# Designing an antibody against a mitomycin resistance protein

A helical tryptophan, with a second one right beside it, is the most distinctive residue of this site on the mitomycin resistance protein from Cyanophyceae. The binder is an antibody Fv. Every structure and binding effect here comes from computation, with nothing measured.

Target: MQKPLNEVKKLEDLPNIGKAISADLRSIGIDSPNQLKLREPLDIFNELASVMWHRHDPCLLDSLISAKRFLNGEAAQPWWHYTDERRILLKSYAKEKRNIEI

Starting design: VH: EVQLQQPGPVLVKPGPSVKISCKASGFTFTSYSMHWVKQSHGKSLEWIGLVSPGLNLTYYNQQFKGKATLTVDTSSSTAYMDLNSLTSEDSAVYYCTRVDLIDDLLDVWGTGTTVTVSS VL: QIVLTQSPALMAASPGEKVTITCSVSSSVETDSLHWYQQKSETSPKPWIYGASNLVSGVPVRFSGSGSGTSYSLTISSMEAEDAATYYCQQGSRGPTTFGGGTKLEIK

Co-folded model of the target and the binder:
């Protein structure tokens, strides 16, 4: 059962954030829900990809979006609820990067 | 070389279960999600579900909930699909596949396992 | 769920002919989520065209893809014998991913 927002104290209390994702977040200096709330999911995802160089699992970004939206007051949803949002976000970012490098 | 190796054809009886392996090589297993697809003879491809080995996440197509169970063994870089309560409707070729991050493309496909359910 | 309908289900073409295969989608999808796969007899499908119009690395330039919304196509400008295969379209807008029924393309 998901804890209500006012009872969230650690990363693992967030929806869709388990041991693997919380360890990833701590490896880049995100140790608390408040620190996570201050960051954009795509920026976190890209920083993790740089540190972990093989991180290509899109489900990670779904989970980060879920956690951020919950921290902003939205109801908890399963991570796959955010898959369409993640697809749009990644494709928009990839297009912008490609245009800059041309 | 990126590969997803699956066993060859299996012949099974109706009723029990079968477990199909998918051995990954040439890439970091825990960095990708693994998907499973069913291809019935003369029919379109059907998506079964996914497992994320690195994140310990699973998600199933509603049609396959209760029929398929997806698991992984990260120490051997192997994904597994268990099909239970076998009937002739389960006779098909089953593929494991890897998804490409930006395009949601099934970019690497396993060798395929033909399951034949007959008495 | 999103249903993809491919047309024709079966066709044949002579070497050098232009081939067009269509994929009709039951609801509008983002172009970036529409992909094509090539499958030859007794082999696994291969990614072929992604995001409606982008060729996978190694795909011959005689192949092209186009479309938007609910209507997509794969075109071969000049048929070659090696192009004989079954082609599937796929949408990945949301899970579950769905596929078209396939178009079997034969060489005359």

Numbering is sequential along each chain. Binder residues are marked VH or VL, and unmarked residues are the target's. At the start, CDR-H1 meets the H54–D57 loop, CDR-H2 covers C59, L60, W79 and W80, and CDR-H3 and VL face the helix carrying R86, R87 and K91.

1. What happens with VL G92→S and VL S93→Q in CDR-L3? Result: The candidate ranks lower than the start. Both original residues hydrogen-bond to R87 through their backbones. Larger side chains may disturb that arrangement, but the new pose is too uncertain to tell.

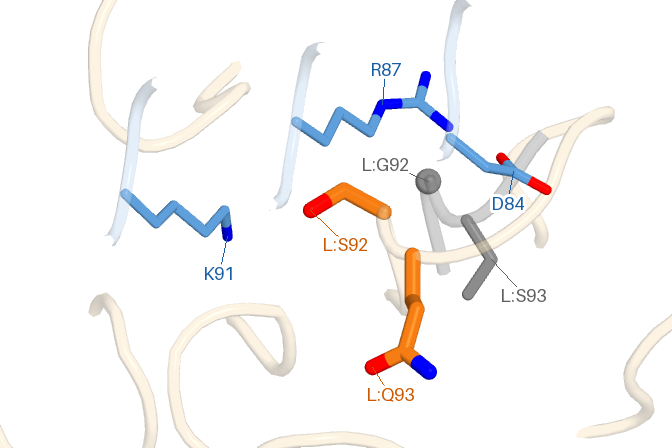
VL G92→S and VL S93→Q near D84, R87 and K91, with old side chains gray, new ones orange and target residues blue. Dashes in these pictures mark polar contacts in a single prediction; the text counts only contacts that most of the models share.

2. How does VH S31→D in CDR-H1 fare alongside VL G92→A and VL S93→D? Result: It ranks far worse. VH S31 originally packs against H54 and hydrogen-bonds to the backbone of that loop, while the VL pair holds R87. No reliable pose emerges, and the cost cannot be assigned to any one substitution.

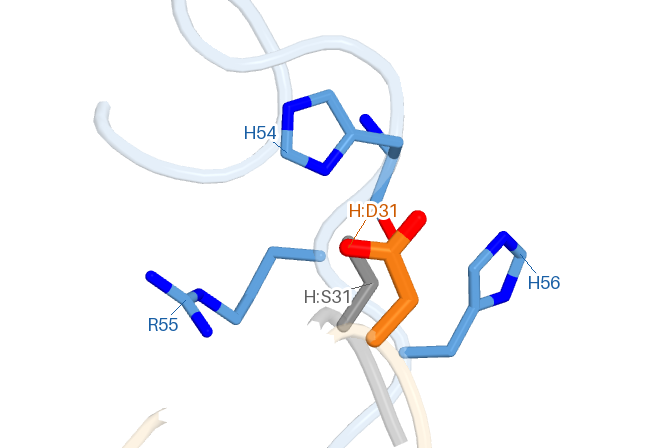
VH S31→D beside target H54, R55 and H56.

3. What about VH S33→R in CDR-H1? Result: This is expected to hurt binding. The serine only grazes D57, P58 and C59. An arginine could in principle pair with D57, but its placement here is unresolved.

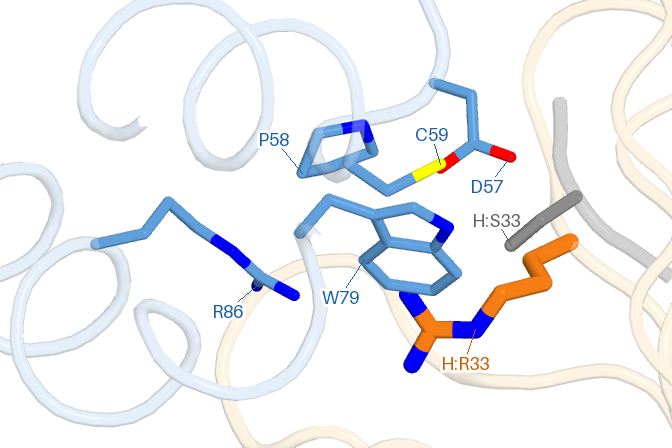
VH S33→R with target D57, P58, C59, W79 and R86.

4. And VH S33→R together with VH Y59→M in CDR-H2 and VH L101→W in CDR-H3? Result: The combination is predicted to boost binding greatly and becomes the running best. VH R33 rests against D57 and C59, despite the like charge of R86 nearby. VH M59 lies on W79 and W80, as the tyrosine did. VH W101 contacts R55 and P58, where leucine met F45, H56, P58 and L90. VH S31 also moves its hydrogen bond from the backbone of H54 to that of R55. Since arginine alone ranks lower, the benefit seems to need at least one of its companions.

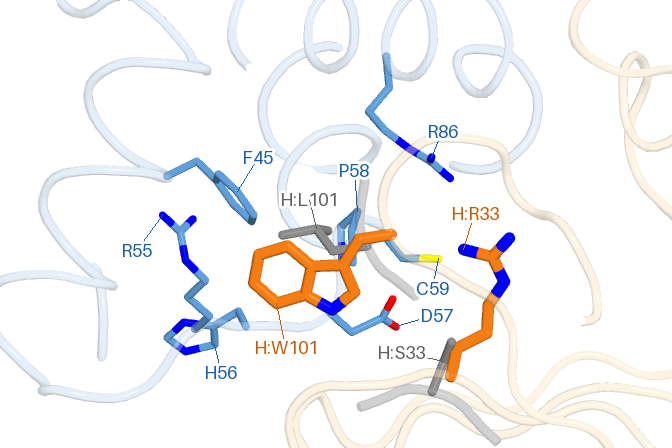
VH L101→W and VH S33→R with target F45, R55–C59 and R86.

5. Does the length of an acid matter, as in VH D103→E in CDR-H3? Result: The ranking is essentially unchanged, and aspartate stays. Either acid forms a salt bridge with K91, whose flexible side chain can probably accommodate both.

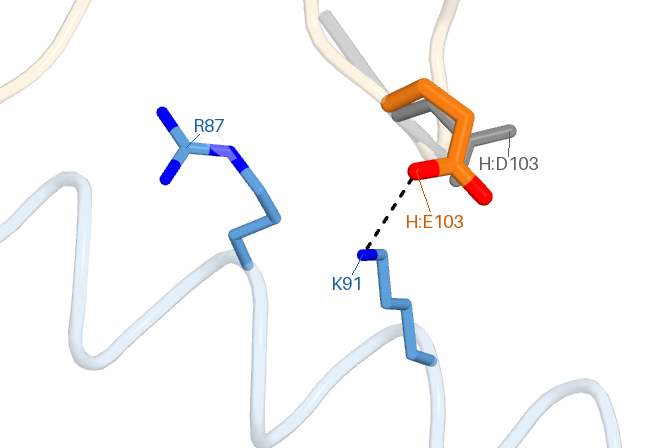
VH D103→E near target R87 and K91.

6. What follows from VH D104→K in CDR-H3 with VL G95→V in CDR-L3? Result: A large drop in affinity is predicted. VH D104 forms salt bridges with R86 and R87, and VL G95 just brushes W80. Lysine would put positive charge beside those arginines, a plausible penalty, but the pose is uncertain and valine may contribute.

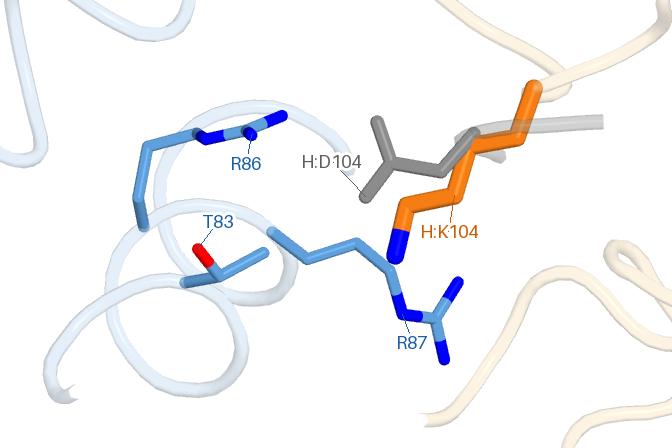
VH D104→K with target T83, R86 and R87.

7. What does VL G95→F do on its own? Result: The candidate ranks far lower. A phenyl ring might seem a natural way to extend glycine's faint contact with W80, yet no dependable pose is found.

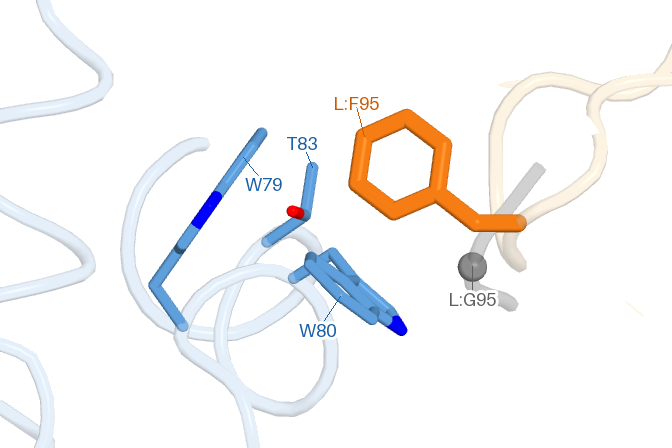
VL G95→F, laid onto the earlier design's pose, near target W79, W80 and T83.

8. How about a flexible, charged side chain there, VL G95→R? Result: This too is predicted to diminish binding sharply, again without a trustworthy pose. Branched, aromatic and charged replacements all appear in much weaker-ranking candidates, suggesting that space is tight or that the loop needs glycine's backbone freedom.

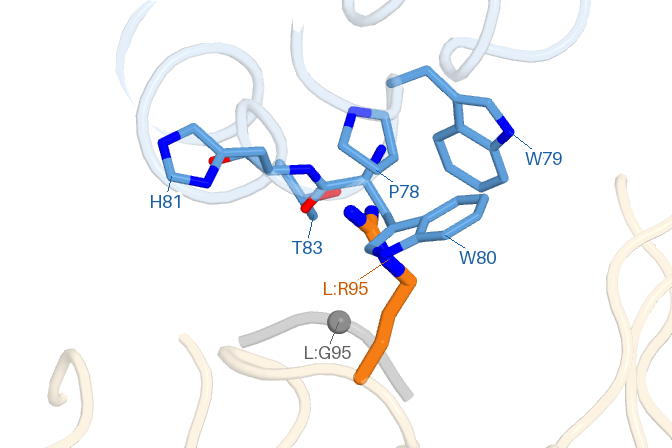
VL G95→R, laid onto the earlier design's pose, near target P78–H81 and T83.

9. What is the effect of VL S33→Y in CDR-L1? Result: It is expected to reduce affinity. Tyrosine packs against R87, which serine scarcely reaches, but the pose shifts. Although VH gains contacts with I21, H56 and P58, the salt bridges from VH D103 to K91 and VH D104 to R86 disappear, as does VH I102's packing on K91. Those losses probably outweigh the gains.

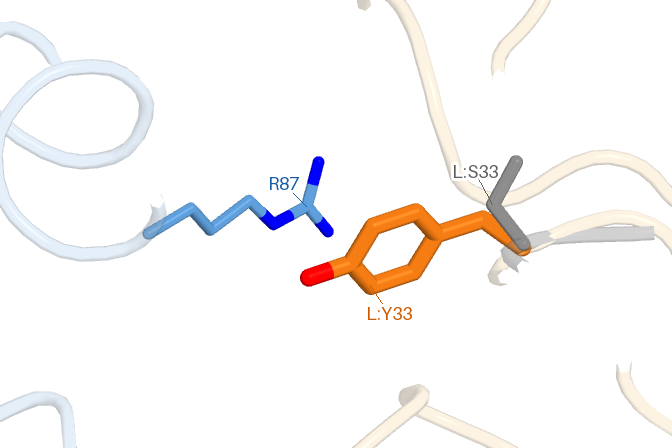
VL S33→Y beside target R87, with the old binder laid onto the new pose.

10. Where does VH S31→N leave the design? Result: It ranks below the running best. Asparagine keeps serine's hydrogen bonds to the backbones of R55 and D57, and VH W101 gains contact with H56. The contacts do not explain the decline.

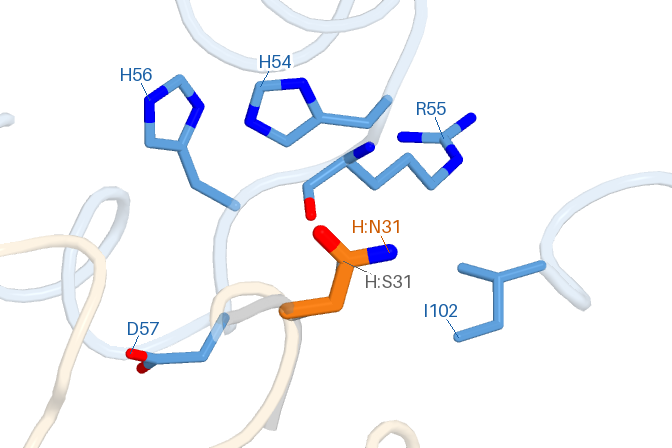
VH S31→N with the target's H54–D57 loop and the target's I102.

11. And one position along, VH Y32→H? Result: This candidate ranks higher and becomes the running best. Both rings make only glancing contact with D57. Elsewhere, VH L57 picks up packing on W79, while VH S31 loses its backbone hydrogen bond with D57. The benefit may be indirect, through a small adjustment of the loops.

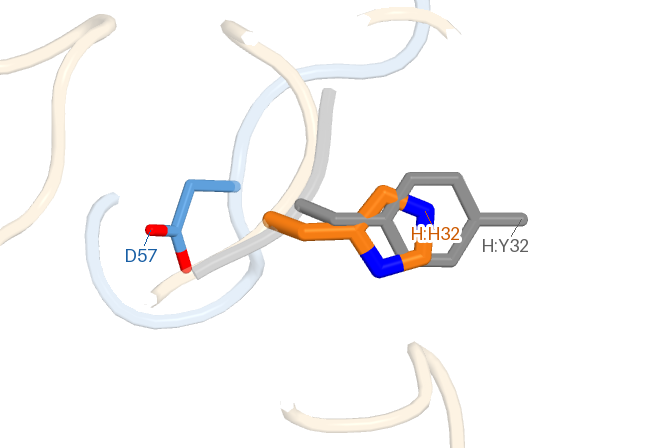
VH Y32→H near target D57.

12. What comes of VL G92→Y? Result: Binding is predicted to weaken. The backbone hydrogen bond to R87 survives, and VH D104 gains packing on that arginine, so no lost contact accounts for the outcome. With serine and alanine also appearing in lower-ranking candidates, glycine may best suit the shape of this loop.

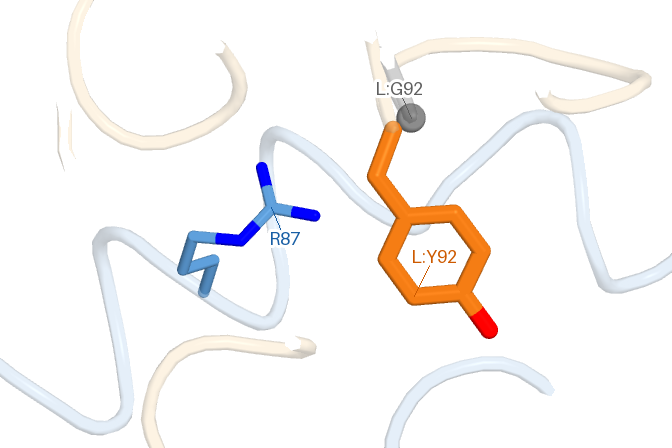
VL G92→Y beside target R87.

13. Suppose VH W101→L is combined with VL S93→Y and VL T97→L in CDR-L3? Result: The ranking falls a long way. In the running best, VH W101 packs against F45, R55, P58 and L90 and hydrogen-bonds to the H56 backbone. VL S93 hydrogen-bonds to D84, and VL T97 has no lasting target contact. Leucine lacks the indole's breadth and hydrogen-bond donor, but with an uncertain pose and other substitutions present, that is only one possible cause.

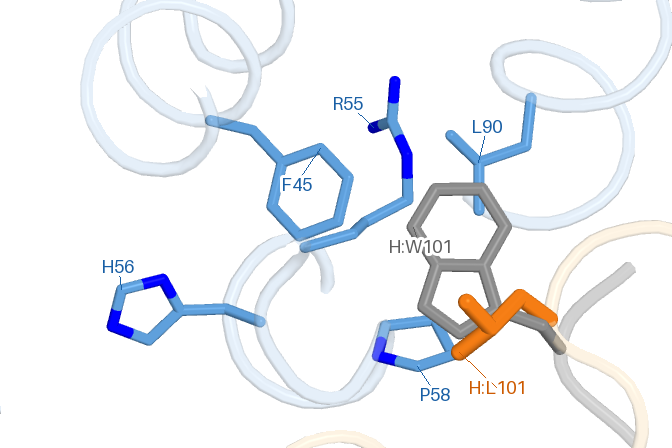
VH W101→L with target F45, R55, H56, P58 and L90.

14. What of VH L55→W in CDR-H2, VL E30→D in CDR-L1 and VL R94→G in CDR-L3? Result: Together they are expected to hurt binding badly. Leucine contacts D57, C59 and L60, whereas tryptophan covers A20, I21, H56 and L60 and hydrogen-bonds to D24. VL D30 gains a salt bridge with R87 but, like the glutamate, sits near the negative D84. At VL 94, a faint contact moves from D84 to W79 and T83. Meanwhile VL D32 and VL G92 lose their hold on R87, which may matter more than the new contacts.

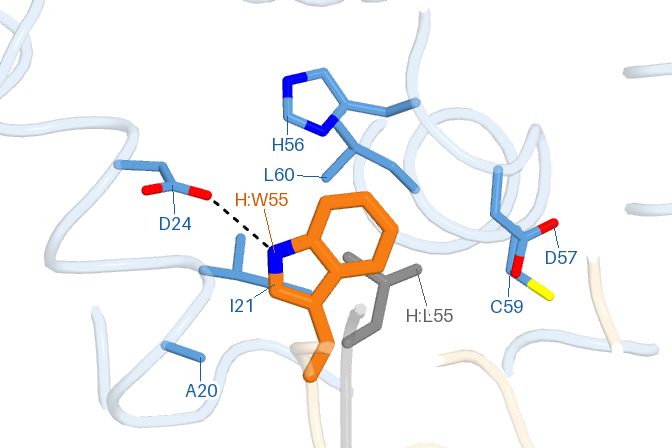
VH L55→W with target A20, I21, D24, H56, D57, C59 and L60.

15. How does VH W101→L fare with VH D103→N and VL D32→W in CDR-L1? Result: The candidate ranks far worse, with no well-defined pose. Besides giving up the indole, it removes the charges that pair VH D103 with K91, and VL D32 with R87 and K91. Any of these could be costly.

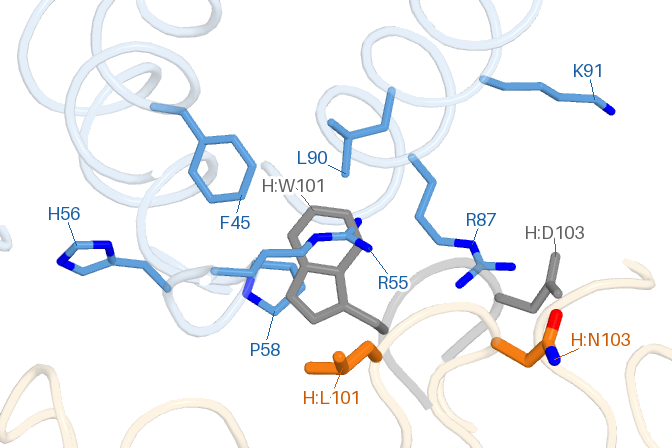
VH W101→L and VH D103→N with target F45, R55, H56, P58, R87, L90 and K91.

16. What happens with VH L57→M in CDR-H2 and VH I102→L in CDR-H3? Result: The pair is expected to enhance affinity and becomes the running best. The partners stay the same: W79 for VH 57, and L90 and K91 for VH 102. Flexible methionine may settle better on the indole, or leucine against the helix, but their effects cannot be separated.

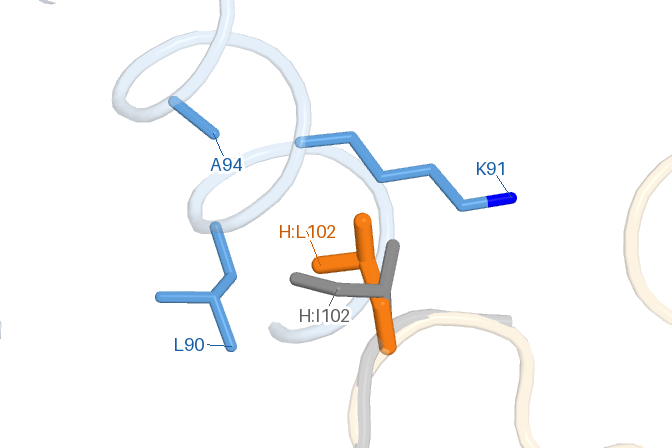
VH I102→L with target L90, K91 and A94.

17. What about VH L55→Y with VL E30→H? Result: The candidate ranks about level, and the running best stays. Where leucine contacts C59 and L60, tyrosine spreads over A20, I21, H56 and L60 and hydrogen-bonds to D24. Histidine keeps the packing on D84 without glutamate's like charge. These apparent advantages bring no net predicted gain, for reasons the contacts leave open.

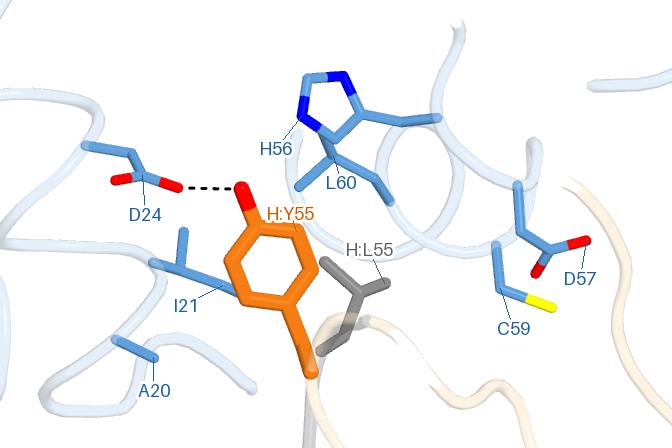
VH L55→Y with target A20, I21, D24, H56, D57, C59 and L60.

18. What follows from VH R33→K, VH L55→F and VH M57→S? Result: Predicted binding falls steeply, and the pose becomes unreliable. In the running best, VH R33 forms a salt bridge with D57 and packs on C59, VH L55 covers C59 and L60, and VH M57 lies on W79. Lysine lacks arginine's flat, hydrogen-bonding head, phenylalanine adds bulk, and serine offers little nonpolar surface. None can be singled out.

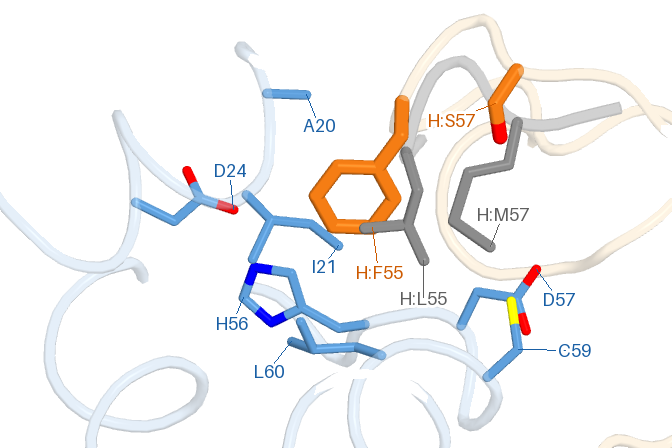
VH L55→F and VH M57→S, laid onto the earlier design's pose, near target A20, I21, D24, H56, D57, C59 and L60.

The overall best is candidate 16, which ranks far higher than the start and has a confidently predicted interface. It carries VH Y32→H, S33→R, L57→M, Y59→M, L101→W and I102→L, with VL unchanged.

Final design: VH: EVQLQQPGPVLVKPGPSVKISCKASGFTFTSHRMHWVKQSHGKSLEWIGLVSPGLNMTMYNQQFKGKATLTVDTSSSTAYMDLNSLTSEDSAVYYCTRVDWLDDLLDVWGTGTTVTVSS VL: QIVLTQSPALMAASPGEKVTITCSVSSSVETDSLHWYQQKSETSPKPWIYGASNLVSGVPVRFSGSGSGTSYSLTISSMEAEDAATYYCQQGSRGPTTFGGGTKLEIK

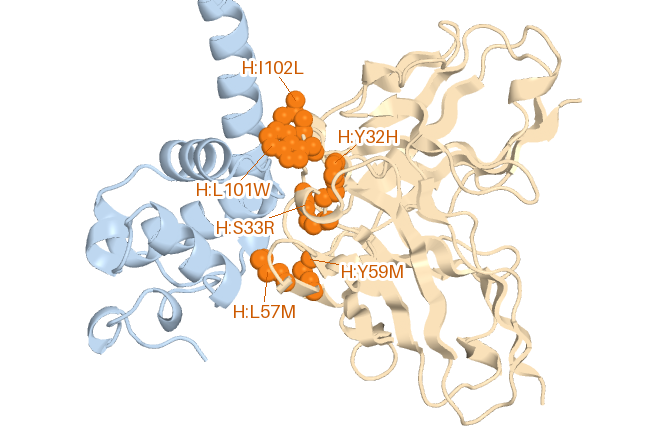
The whole final complex, with the target pale blue, the binder pale orange and side chains that differ from the start as orange spheres.

So what does this target want? Along its basic helix, the predictions favor acids at VH 103, VH 104 and VL 32, pairing with R86, R87 and K91. For the R55–P58 stretch, they favor serine at VH 31 and arginine at VH 33, the latter in company with tryptophan at VH 101 and methionine at VH 59. Histidine is preferred to tyrosine at VH 32, and the serines at VH 52 and VL 93 supply hydrogen bonds to D57 and D84.

The nonpolar surfaces are best served, in these models, by methionines at VH 57 and VH 59 on the W79–W80 patch, leucine at VH 102 against L90, and leucine or possibly tyrosine at VH 55 over L60. The predictions argue against replacing the glycines at VL 92 and VL 95, putting a bulky ring at VL 33, or gaining new packing at the expense of the salt bridges to the basic helix.